The target is a cupin domain-containing protein from Micrococcales, possibly a single domain of it, with the sequence: MLHALRMRSTFYCHAELGEPWALEMPAIADSISFHVVTSGICWLRLPDADPRELRAGDLALVPHGLGHDLASTENAAPGPRVDLLPQHYVTEQYSVLHHGGTGRAAQLICGVVSFDDPAARQLMRALPPVIFVGGDTVSAASSIRDTLRLMAGELSRPQPGGEAVATRLADILVVQAIRAWIASDLDAGAGWLGALQDERIGRAL

The starting binder is a nanobody (VHH), numbered sequentially along its chain: DVQLQASGGGSVQAGGSLRLSCVASQNISNIPVVGWYRQVPGSQRERVALIFAGYIEYAGSVEGRFTISRDNAKNSIYLQMNNLKPEDSAVYYCRAKNTFSYWGQGTQVTVSS

Co-folded model of the target and the binder:
């Protein structure tokens, strides 16, 4: 099932950011957005949920392509759409973004993955609208942490084909995040993922 | 809150068959993950079979012998276990998962040589 699922990444971005910063991620139908914090701190903000802090070694997956933003602080002013900012393309699918001020630095790997296969799209729609993975998920966190260490090594020590390695590691991270979600036993009252899921169901009715 | 009730366990000779059933207290048709897990005393609980959004996955040790299914009209999850081996002896737990994970109480399967 997950081993047979071949994800085709359509765009990757290495973001080098300095406080104060904020980036709007537009809604993109039939896609998954993912955000990996490789250094520093990032806040993920959605309209109907409390902001969530992501630290180095954390990742977020947005499987339904919902609009969201990323920010340097919980209360940062809204920022520009990421797709309207100038970027340096290393390849057609991989860019580097420099954005923000001169304050505390953060680095992220972000991406948007789409699927041509209707069966793969059905699989992704069965996921919750947001998945967070971090140090509080013991077994999945160790696997993801190892993959993140490999990715950070590739980004910090440029070698021929480094962007190809980073993109394959990102694809692995997406699968690992889904596995972690399937394996998790989220505590009762862990509300905001549940609240997002309930609100989406209610609005569809 | 979803309550899961597992049944159908018992004792059987090697090569035999059992069918496990798991009945949910409420409608589970929109729950994307259902599965069966097993645990031998002193070991970690392991995944046996999983349905995720229509896709089915089995542990390598049971593939070809076990069949997971769900019947949304009956709020039920099943595990058909054929050609049972002594190493299949364990407590079997059903699971349903959305944001939260719900577990059945377990049913004992004992396979004797």
């Amino acid at each position: 099932m997950l081993h047979a699922l071949r994800m085709r990444s359509t765009f990757y971005c290495h973001a080098e950011l300095g406080e104060p910063w904020a980036l709007e991620m537009p809604a993109i139908a039939d896609s998954i957005s993912f955000h990996v914090v490789t250094s520093g701190i990032c806040w993920l903000r959605l309209p109907d949920a409390d902001p969530r802090e992501l630290r180095a070694g954390d990742l977020a997956l947005v499987p339904h392509g919902l609009g969201h933003d990323l920010a340097s602080t919980e209360n940062a002013a809204p920022g520009p759409r990421v797709d309207l900012l100038p970027q340096h393309y290393v390849t057609e699918q991989y860019s580097v973004l420099h954005h923000g001020g001169t304050g505390r630095a953060a680095q992220l790997i972000c991406g948007v993955v789409s699927f041509d296969d209707p069966a793969a799209r059905q699989l992704m729609r069965a996921l919750p609208p947001v998945i967070f993975v971090g140090g509080d998920t013991v077994s999945a966190a160790s696997s993801i942490r190892d993959t993140l260490r490999l990715m950070a090594g590739e980004l910090s020590r440029p070698q021929p084909g480094g962007e190809a390695v980073a993109t394959r590691l990102a694809d692995i991270l997406v699968v690992q995040a889904i596995r972690a979600w399937i394996a998790s036993d989220l505590d009762a009252g862990a509300g905001w993922l549940g609240a997002l899921q309930d609100e989406r169901i209610g609005r569809a009715l | 809150d979803v309550q899961l009730q597992a049944s159908g366990g018992g004792s059987v000779q090697a090569g035999g068959s059992l069918r496990l059933s798991c009945v949910a207290s409420q409608n589970i048709s929109n729950i994307p993950v259902v599965g069966w897990y097993r645990q031998v005393p002193g070991s970690q609980r392991e995944r046996v079979a999983l349905i995720f959004a229509g896709y089915i996955e089995y542990a390598g040790s049971v593939e070809g012998r076990f069949t997971i299914s769900r019947d949304n009209a009956k709020n039920s999850i099943y595990l058909q276990m054929n050609n049972l081996k002594p190493e299949d002896s364990a407590v079997y737990y059903c699971r349903a998962k959305n944001t939260f994970s719900y577990w059945g109480q377990g049913t004992q399967v004992t396979v004797s040589s």

All structures and binding effects described here are computed predictions, and none has been measured.

The first trial changes Leu50 to Trp in the binder's CDR2, where the leucine rests against target Ile182. The variant ranks far worse than the starting design, which remains the parent. No reliable complex is predicted, perhaps because the indole needs more room than this site offers.

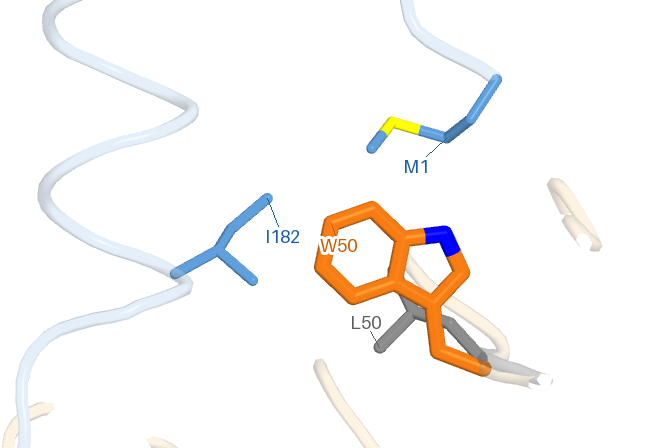
Leu50 to Trp beside target Met1 and Ile182, with the old side chain in gray, the new one in orange and target residues in blue. Dashes in these pictures mark polar contacts in a single prediction; the description keeps to bonds found in a majority of the models.

Trial 2 substitutes Glu57 to Asp, at a CDR2 position that contacts target Met1. Predicted affinity is essentially unchanged, and the parent is kept. The shorter acid only grazes Met1, and binder Leu50 loses touch with target Ile182, so neither contact appears to contribute much.

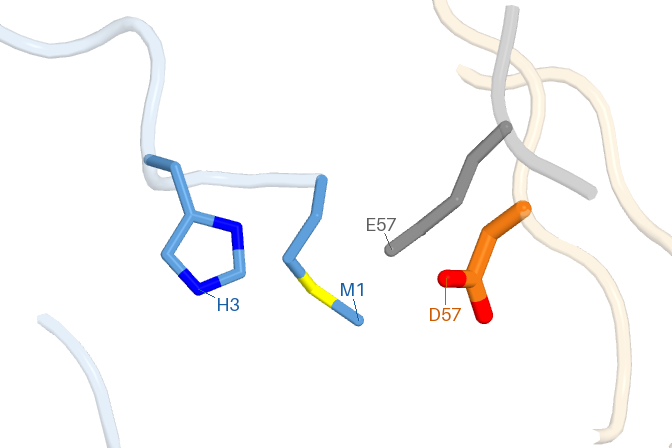
Glu57 to Asp, with target Met1 and His3.

Trial 3 combines Ala53 to Ser and Tyr55 to Trp in CDR2. Both original residues lie against target Leu123, and the tyrosine also reaches Met1. The pair is disfavored by the calculation and dropped. The binder can no longer be placed with confidence. A hydroxyl beside a nonpolar helix residue or a bulkier ring could be responsible, but their effects cannot be separated.

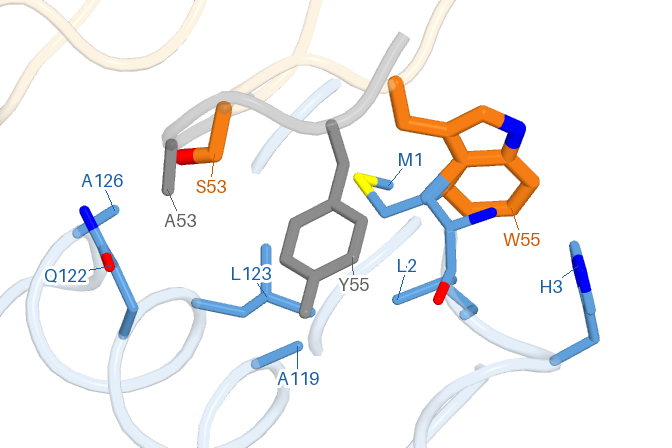
Ala53 to Ser and Tyr55 to Trp, with target residues including Met1, Leu123 and Ala126.

In trial 4 the substitution is Arg95 to Tyr. This CDR3 arginine forms a salt bridge with target Asp185 and hydrogen bonds to the backbone of Ile182 and Ser184. Predicted affinity decreases sharply, with no dependable binding mode, and Arg95 stays. A neutral ring probably cannot replace a cation suited to both an acid and the carbonyls at a helix end.

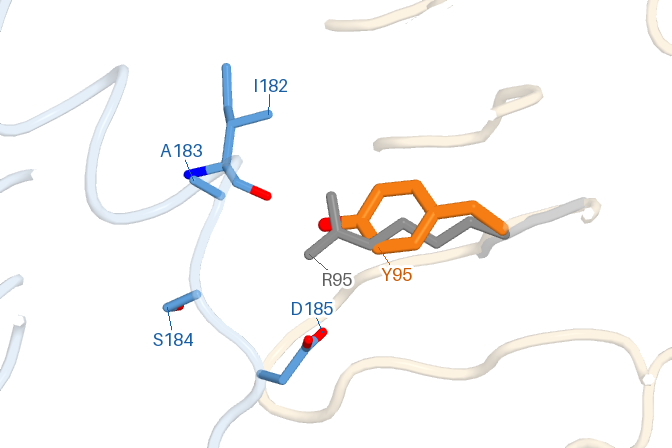
Arg95 to Tyr, superposed on the parent's pose, with target Ile182, Ser184 and Asp185.

Trial 5 changes Ser101 to Ile, at a CDR3 residue that touches and hydrogen bonds to target Asp185. This is expected to reduce affinity greatly and is not retained. The model yields no trustworthy complex, plausibly because a branched hydrocarbon removes the hydroxyl and crowds a charged group.

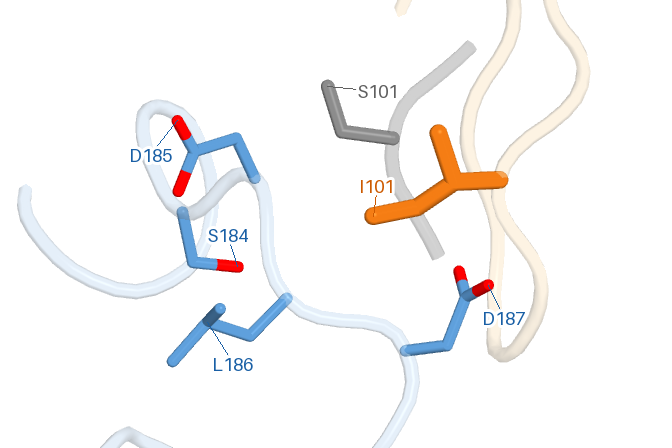
Ser101 to Ile, with target Ser184 through Asp187.

Trial 6 pairs Thr99 to Tyr with Ser101 to Lys. In the parent's CDR3, the threonine sits against target Gly194 and the serine bonds to Asp185. The combination ranks far worse and is set aside, its placement uncertain. Lysine might in principle complement the aspartate, but both new side chains are much larger, and this trial cannot apportion the loss.

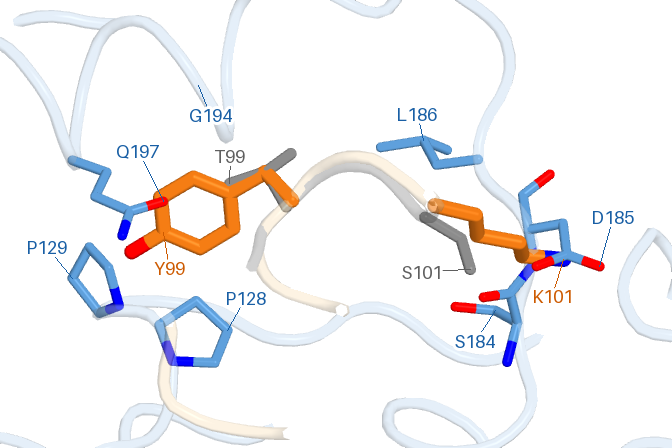
Thr99 to Tyr and Ser101 to Lys, superposed on the parent's pose, with target residues including Asp185, Gly194 and Gln197.

Trial 7 makes Thr99 to Tyr alone, at the contact with target Gly194. The calculation strongly disfavors it, and the parent stands. Again no convincing complex emerges. Glycine lets a neighbor approach a helix closely, which may leave no space for a ring. The tyrosine is enough to account for the previous result, leaving the effect of Lys101 unknown.

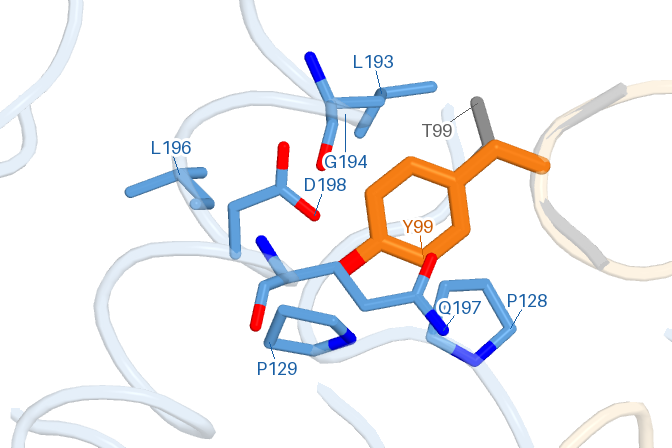
Thr99 to Tyr, superposed on the parent's pose, with target residues including Leu193, Gly194 and Gln197.

Trial 8 takes the same residue facing target Gly194 and changes Thr99 to Ser. Predicted affinity increases, and this variant becomes the parent. Binder Ser99 and Ser101 form backbone-to-backbone hydrogen bonds with target Asp187 and Asp185, respectively, while binder Phe100 leaves target Asp187 and Ala188. Losing the methyl group may let CDR3 align its main chain with this target loop.

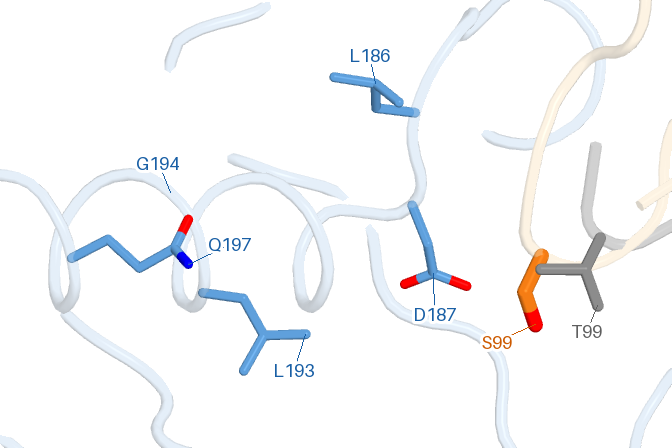
Thr99 to Ser, with target residues including Asp187, Leu193 and Gly194.

Trial 9 substitutes Ala53 to Leu in CDR2, where the alanine meets target Leu123. The variant ranks worse and is discarded. Leucine reaches target Ala126 as well as Leu123, but the binder moves: its Tyr55 parts from Leu123, and its Trp103 and the backbone of its Ser101 lose hydrogen bonds to target Asp185. The added bulk seems to displace more useful interactions.

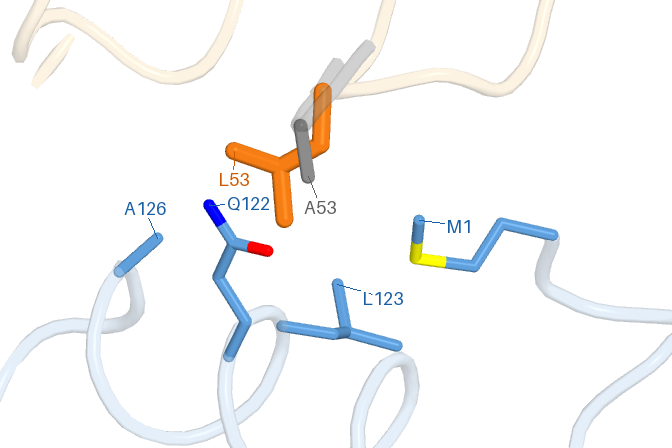
Ala53 to Leu, with target Met1, Gln122, Leu123 and Ala126.

Trial 10 combines Ile31 to Leu in CDR1 with Asn98 to Tyr in CDR3. The isoleucine has no consistent contact, and the asparagine only brushes target Trp181. Together they are expected to enhance affinity, and both enter the parent.

The binder settles into a different position, with Leu31 against target Gln197 and Ile201. Tyr98 lies among target Leu127, Pro128, Leu196, Gln197 and Arg200, hydrogen bonding to the backbone of Leu127 and, through its own main chain, to Trp181 and Gln197. Binder Val2 and Gln26 also reach target Ile201, and Asn27 forms a backbone bond with target Gly202, although binder Arg95 and Lys97 give up some contacts around target Ile182 and Ser184. Covering more nonpolar surface probably explains the gain, but neither substitution can be credited alone.

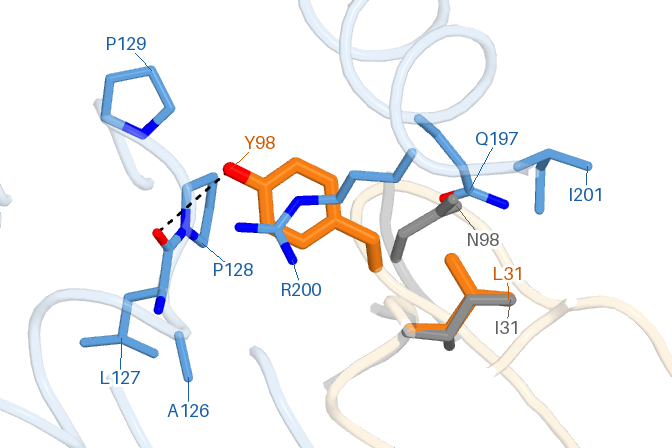
Ile31 to Leu and Asn98 to Tyr, with the old binder superposed on the new pose, among target residues including Leu127, Pro128, Gln197, Arg200 and Ile201.

Trial 11 changes Ser99 to Thr, restoring the starting residue. The serine now touches target Leu193 and bonds through its backbone to Gln197. The substitution is favored by the calculation and carried forward. Threonine keeps both interactions and adds a hydrogen bond to the Leu193 backbone, while binder Lys97 regains target Ile182. The contrast with trial 8 suggests that the preferred small residue depends on how the loop sits; here branching may help orient the hydroxyl.

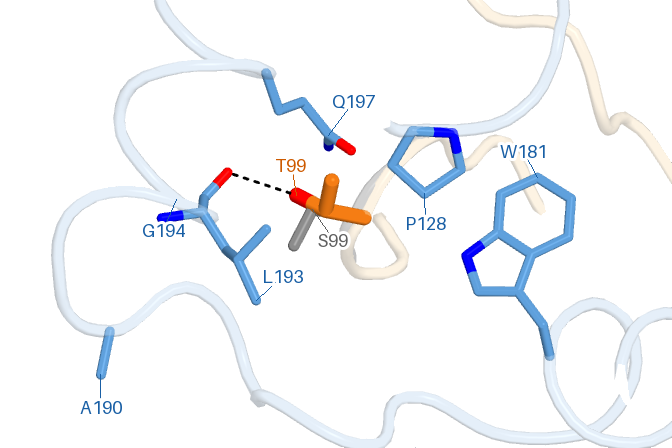
Ser99 to Thr, with target residues including Leu193, Gly194 and Gln197.

In trial 12, Arg95 to Trp replaces the CDR3 residue that pairs with target Asp185 and bonds to the Ile182 backbone. A large decrease in predicted affinity follows, so the arginine is kept. As with tyrosine, no credible complex is found, supporting the inference that this polar site needs charge and flexible reach more than aromatic surface.

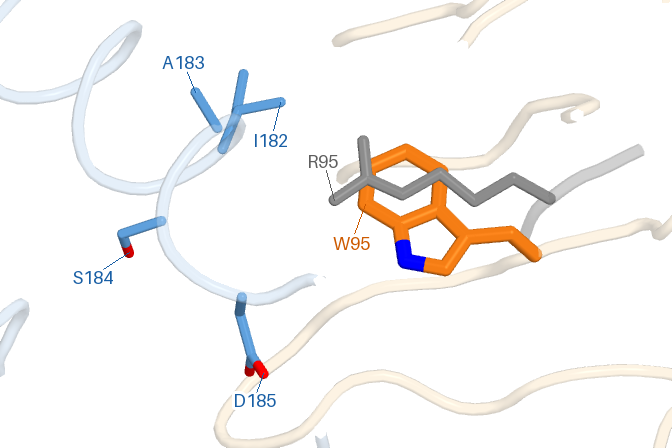
Arg95 to Trp, with target Ile182 through Asp185.

Trial 13 substitutes Asn30 to Asp in CDR1, where the asparagine lies against target Arg200 and bonds to it through the binder's main chain. The variant ranks about level with the parent and is not adopted. Aspartate preserves both interactions, and binder Tyr98 picks up contact with target Trp181. No salt bridge to Arg200 appears, which may be why the charge brings no advantage.

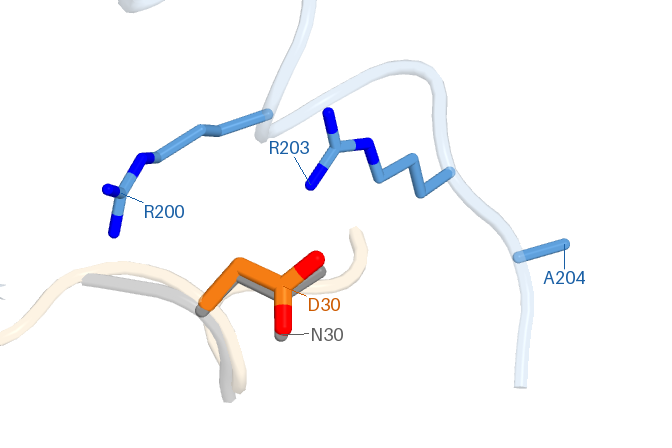
Asn30 to Asp, with target Arg200, Arg203 and Ala204.

Trial 14 changes Ala53 to Phe, at a CDR2 position now only in marginal contact with target Ala126. The substitution is expected to reduce affinity substantially and is left out. The ring reaches target Met1, Leu123, Ala126, Leu127 and Trp181, but binder Phe52 loses Ala126 and Leu127 while gaining Leu2, and binder Pro32 loses Ala126. The new ring apparently competes for a patch that its neighbors already fill well.

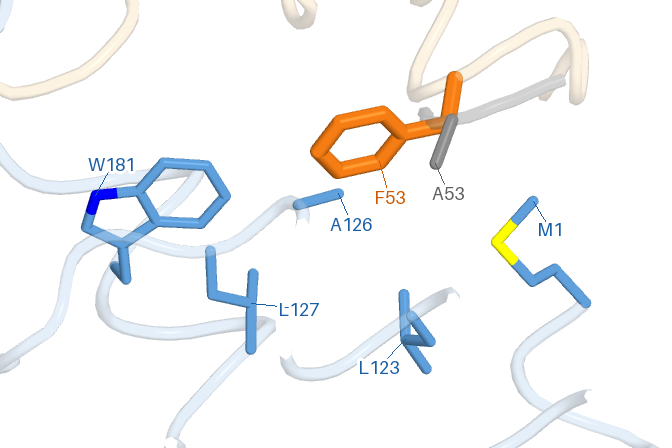
Ala53 to Phe, with target Met1, Leu123, Ala126, Leu127 and Trp181.

Trial 15 joins Phe100 to Arg with Tyr102 to Leu in CDR3. The phenylalanine covers target Ala188, Gly189, Gly194 and Gln197, and the tyrosine rests on Gln197 and Ile201. The calculation shows no clear preference, and the parent continues. Arg100 keeps the position's main-chain bond to Gln197, forms a salt bridge with target Asp198 and bonds to the Gly194 backbone, whereas Leu102 hardly reaches Gln197. Binder Lys97 loses its salt bridge to target Asp185 but bonds to Ser184. Polar gains may roughly offset the lost aromatic contacts.

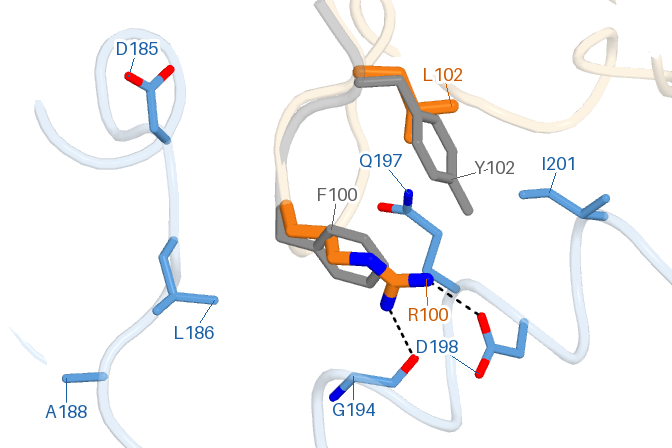
Phe100 to Arg and Tyr102 to Leu, with target residues including Gly194, Gln197, Asp198 and Ile201.

Trial 16 makes Lys97 to Pro in CDR3. The lysine lies along target Trp181 and Ile182, bonds to the backbone of Trp181 and Ser184, and pairs with Asp185. The variant ranks far worse, without a well-defined complex, and Lys97 remains. Proline supplies neither the reach nor the charge, and may also distort the loop.

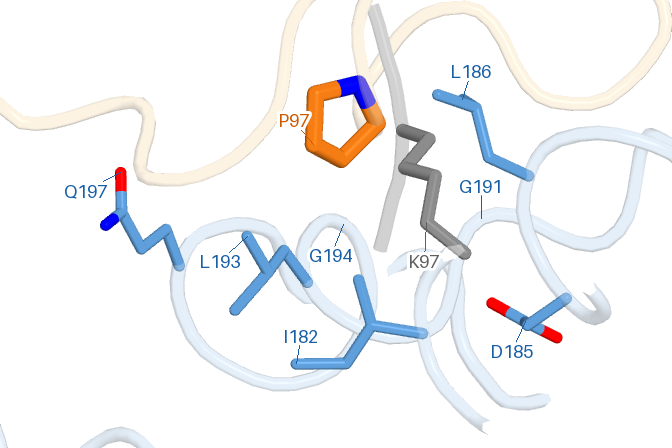
Lys97 to Pro, with target residues including Ile182, Asp185 and Leu193.

Trial 17 combines Asn30 to Asp, at the contact with target Arg200, and Ile56 to Thr, at a CDR2 position with no persistent target contact. Predicted affinity stays much the same, and neither is taken up. Asp30 engages Arg200 as before and Thr56 remains unengaged, while binder Lys97 loses contact with target Ile182. Given trial 13, position 56 seems to tolerate the change.

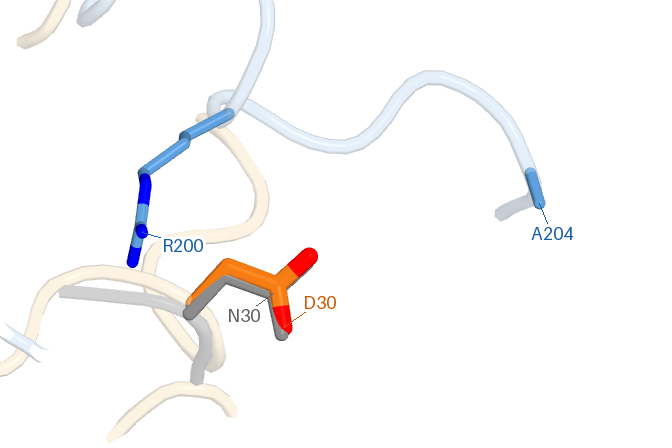
Asn30 to Asp, with target Arg200 and Ala204.

Trial 18 pairs Leu50 to Tyr with Phe52 to Trp in CDR2. The leucine only skims target Met1 and Ile182, while the phenylalanine nestles among Met1, Leu123, Ala126, Leu127, Trp181 and Ile182. The pair is strongly disfavored by the calculation and is not kept. Tyr50 meets Ile182, and Trp52 gains target Leu2 and Ile178 but loses Ala126. Binder Pro32 also leaves Ala126, and binder Lys97 loses target Ile182 and its Asp185 salt bridge. The larger rings may overfill the site, though either could be the cause.

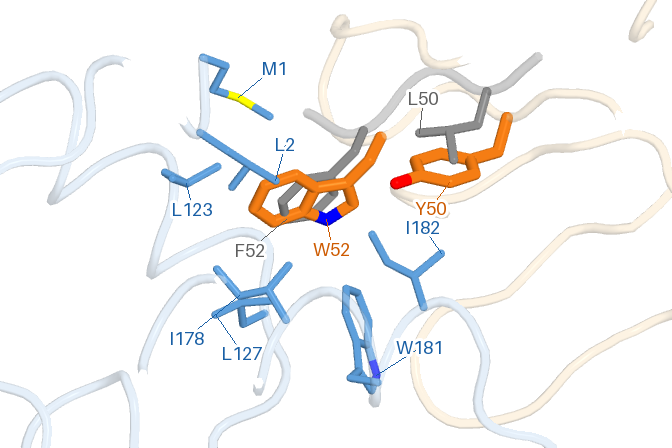
Leu50 to Tyr and Phe52 to Trp, with target residues including Leu123, Leu127, Ile178, Trp181 and Ile182.

The best design is the one from trial 11, which ranks far better than the start and has a confidently predicted interface. With Thr99 restored, it differs only by Ile31 to Leu and Asn98 to Tyr, and its sequence is: DVQLQASGGGSVQAGGSLRLSCVASQNISNLPVVGWYRQVPGSQRERVALIFAGYIEYAGSVEGRFTISRDNAKNSIYLQMNNLKPEDSAVYYCRAKYTFSYWGQGTQVTVSS

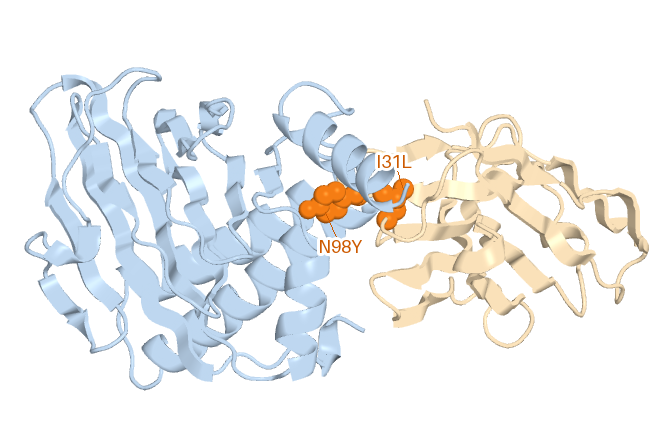
The final complex, with the target in pale blue, the binder in pale orange and the side chains that differ from the start as orange spheres.

Against this target, the predictions favor closely fitted nonpolar contacts beside a polar anchor. Binder Phe52 occupies the patch around target Leu123, Ala126, Leu127, Trp181 and Ile182, supported by binder Pro32, Val33 and Tyr55, with a small alanine at position 53. Leu31 and Tyr98, favored as a pair, extend the interface along the target helix bearing Gln197, Arg200 and Ile201. At target Asp185 and the nearby backbone, the calculation prefers long cations at binder positions 95 and 97 and a small hydroxyl at 101. Position 99 suits a small hydroxyl side chain too, threonine in the final arrangement.

The modelled interface is more tolerant at binder positions 30, 56 and 57, and accepts the joint exchange at 100 and 102. The predictions argue against enlarging the CDR2 residues around Phe52, placing a ring at 99, or removing the polar groups that face target Asp185. Additional contacts are expected to help only when they leave these existing interactions largely in place.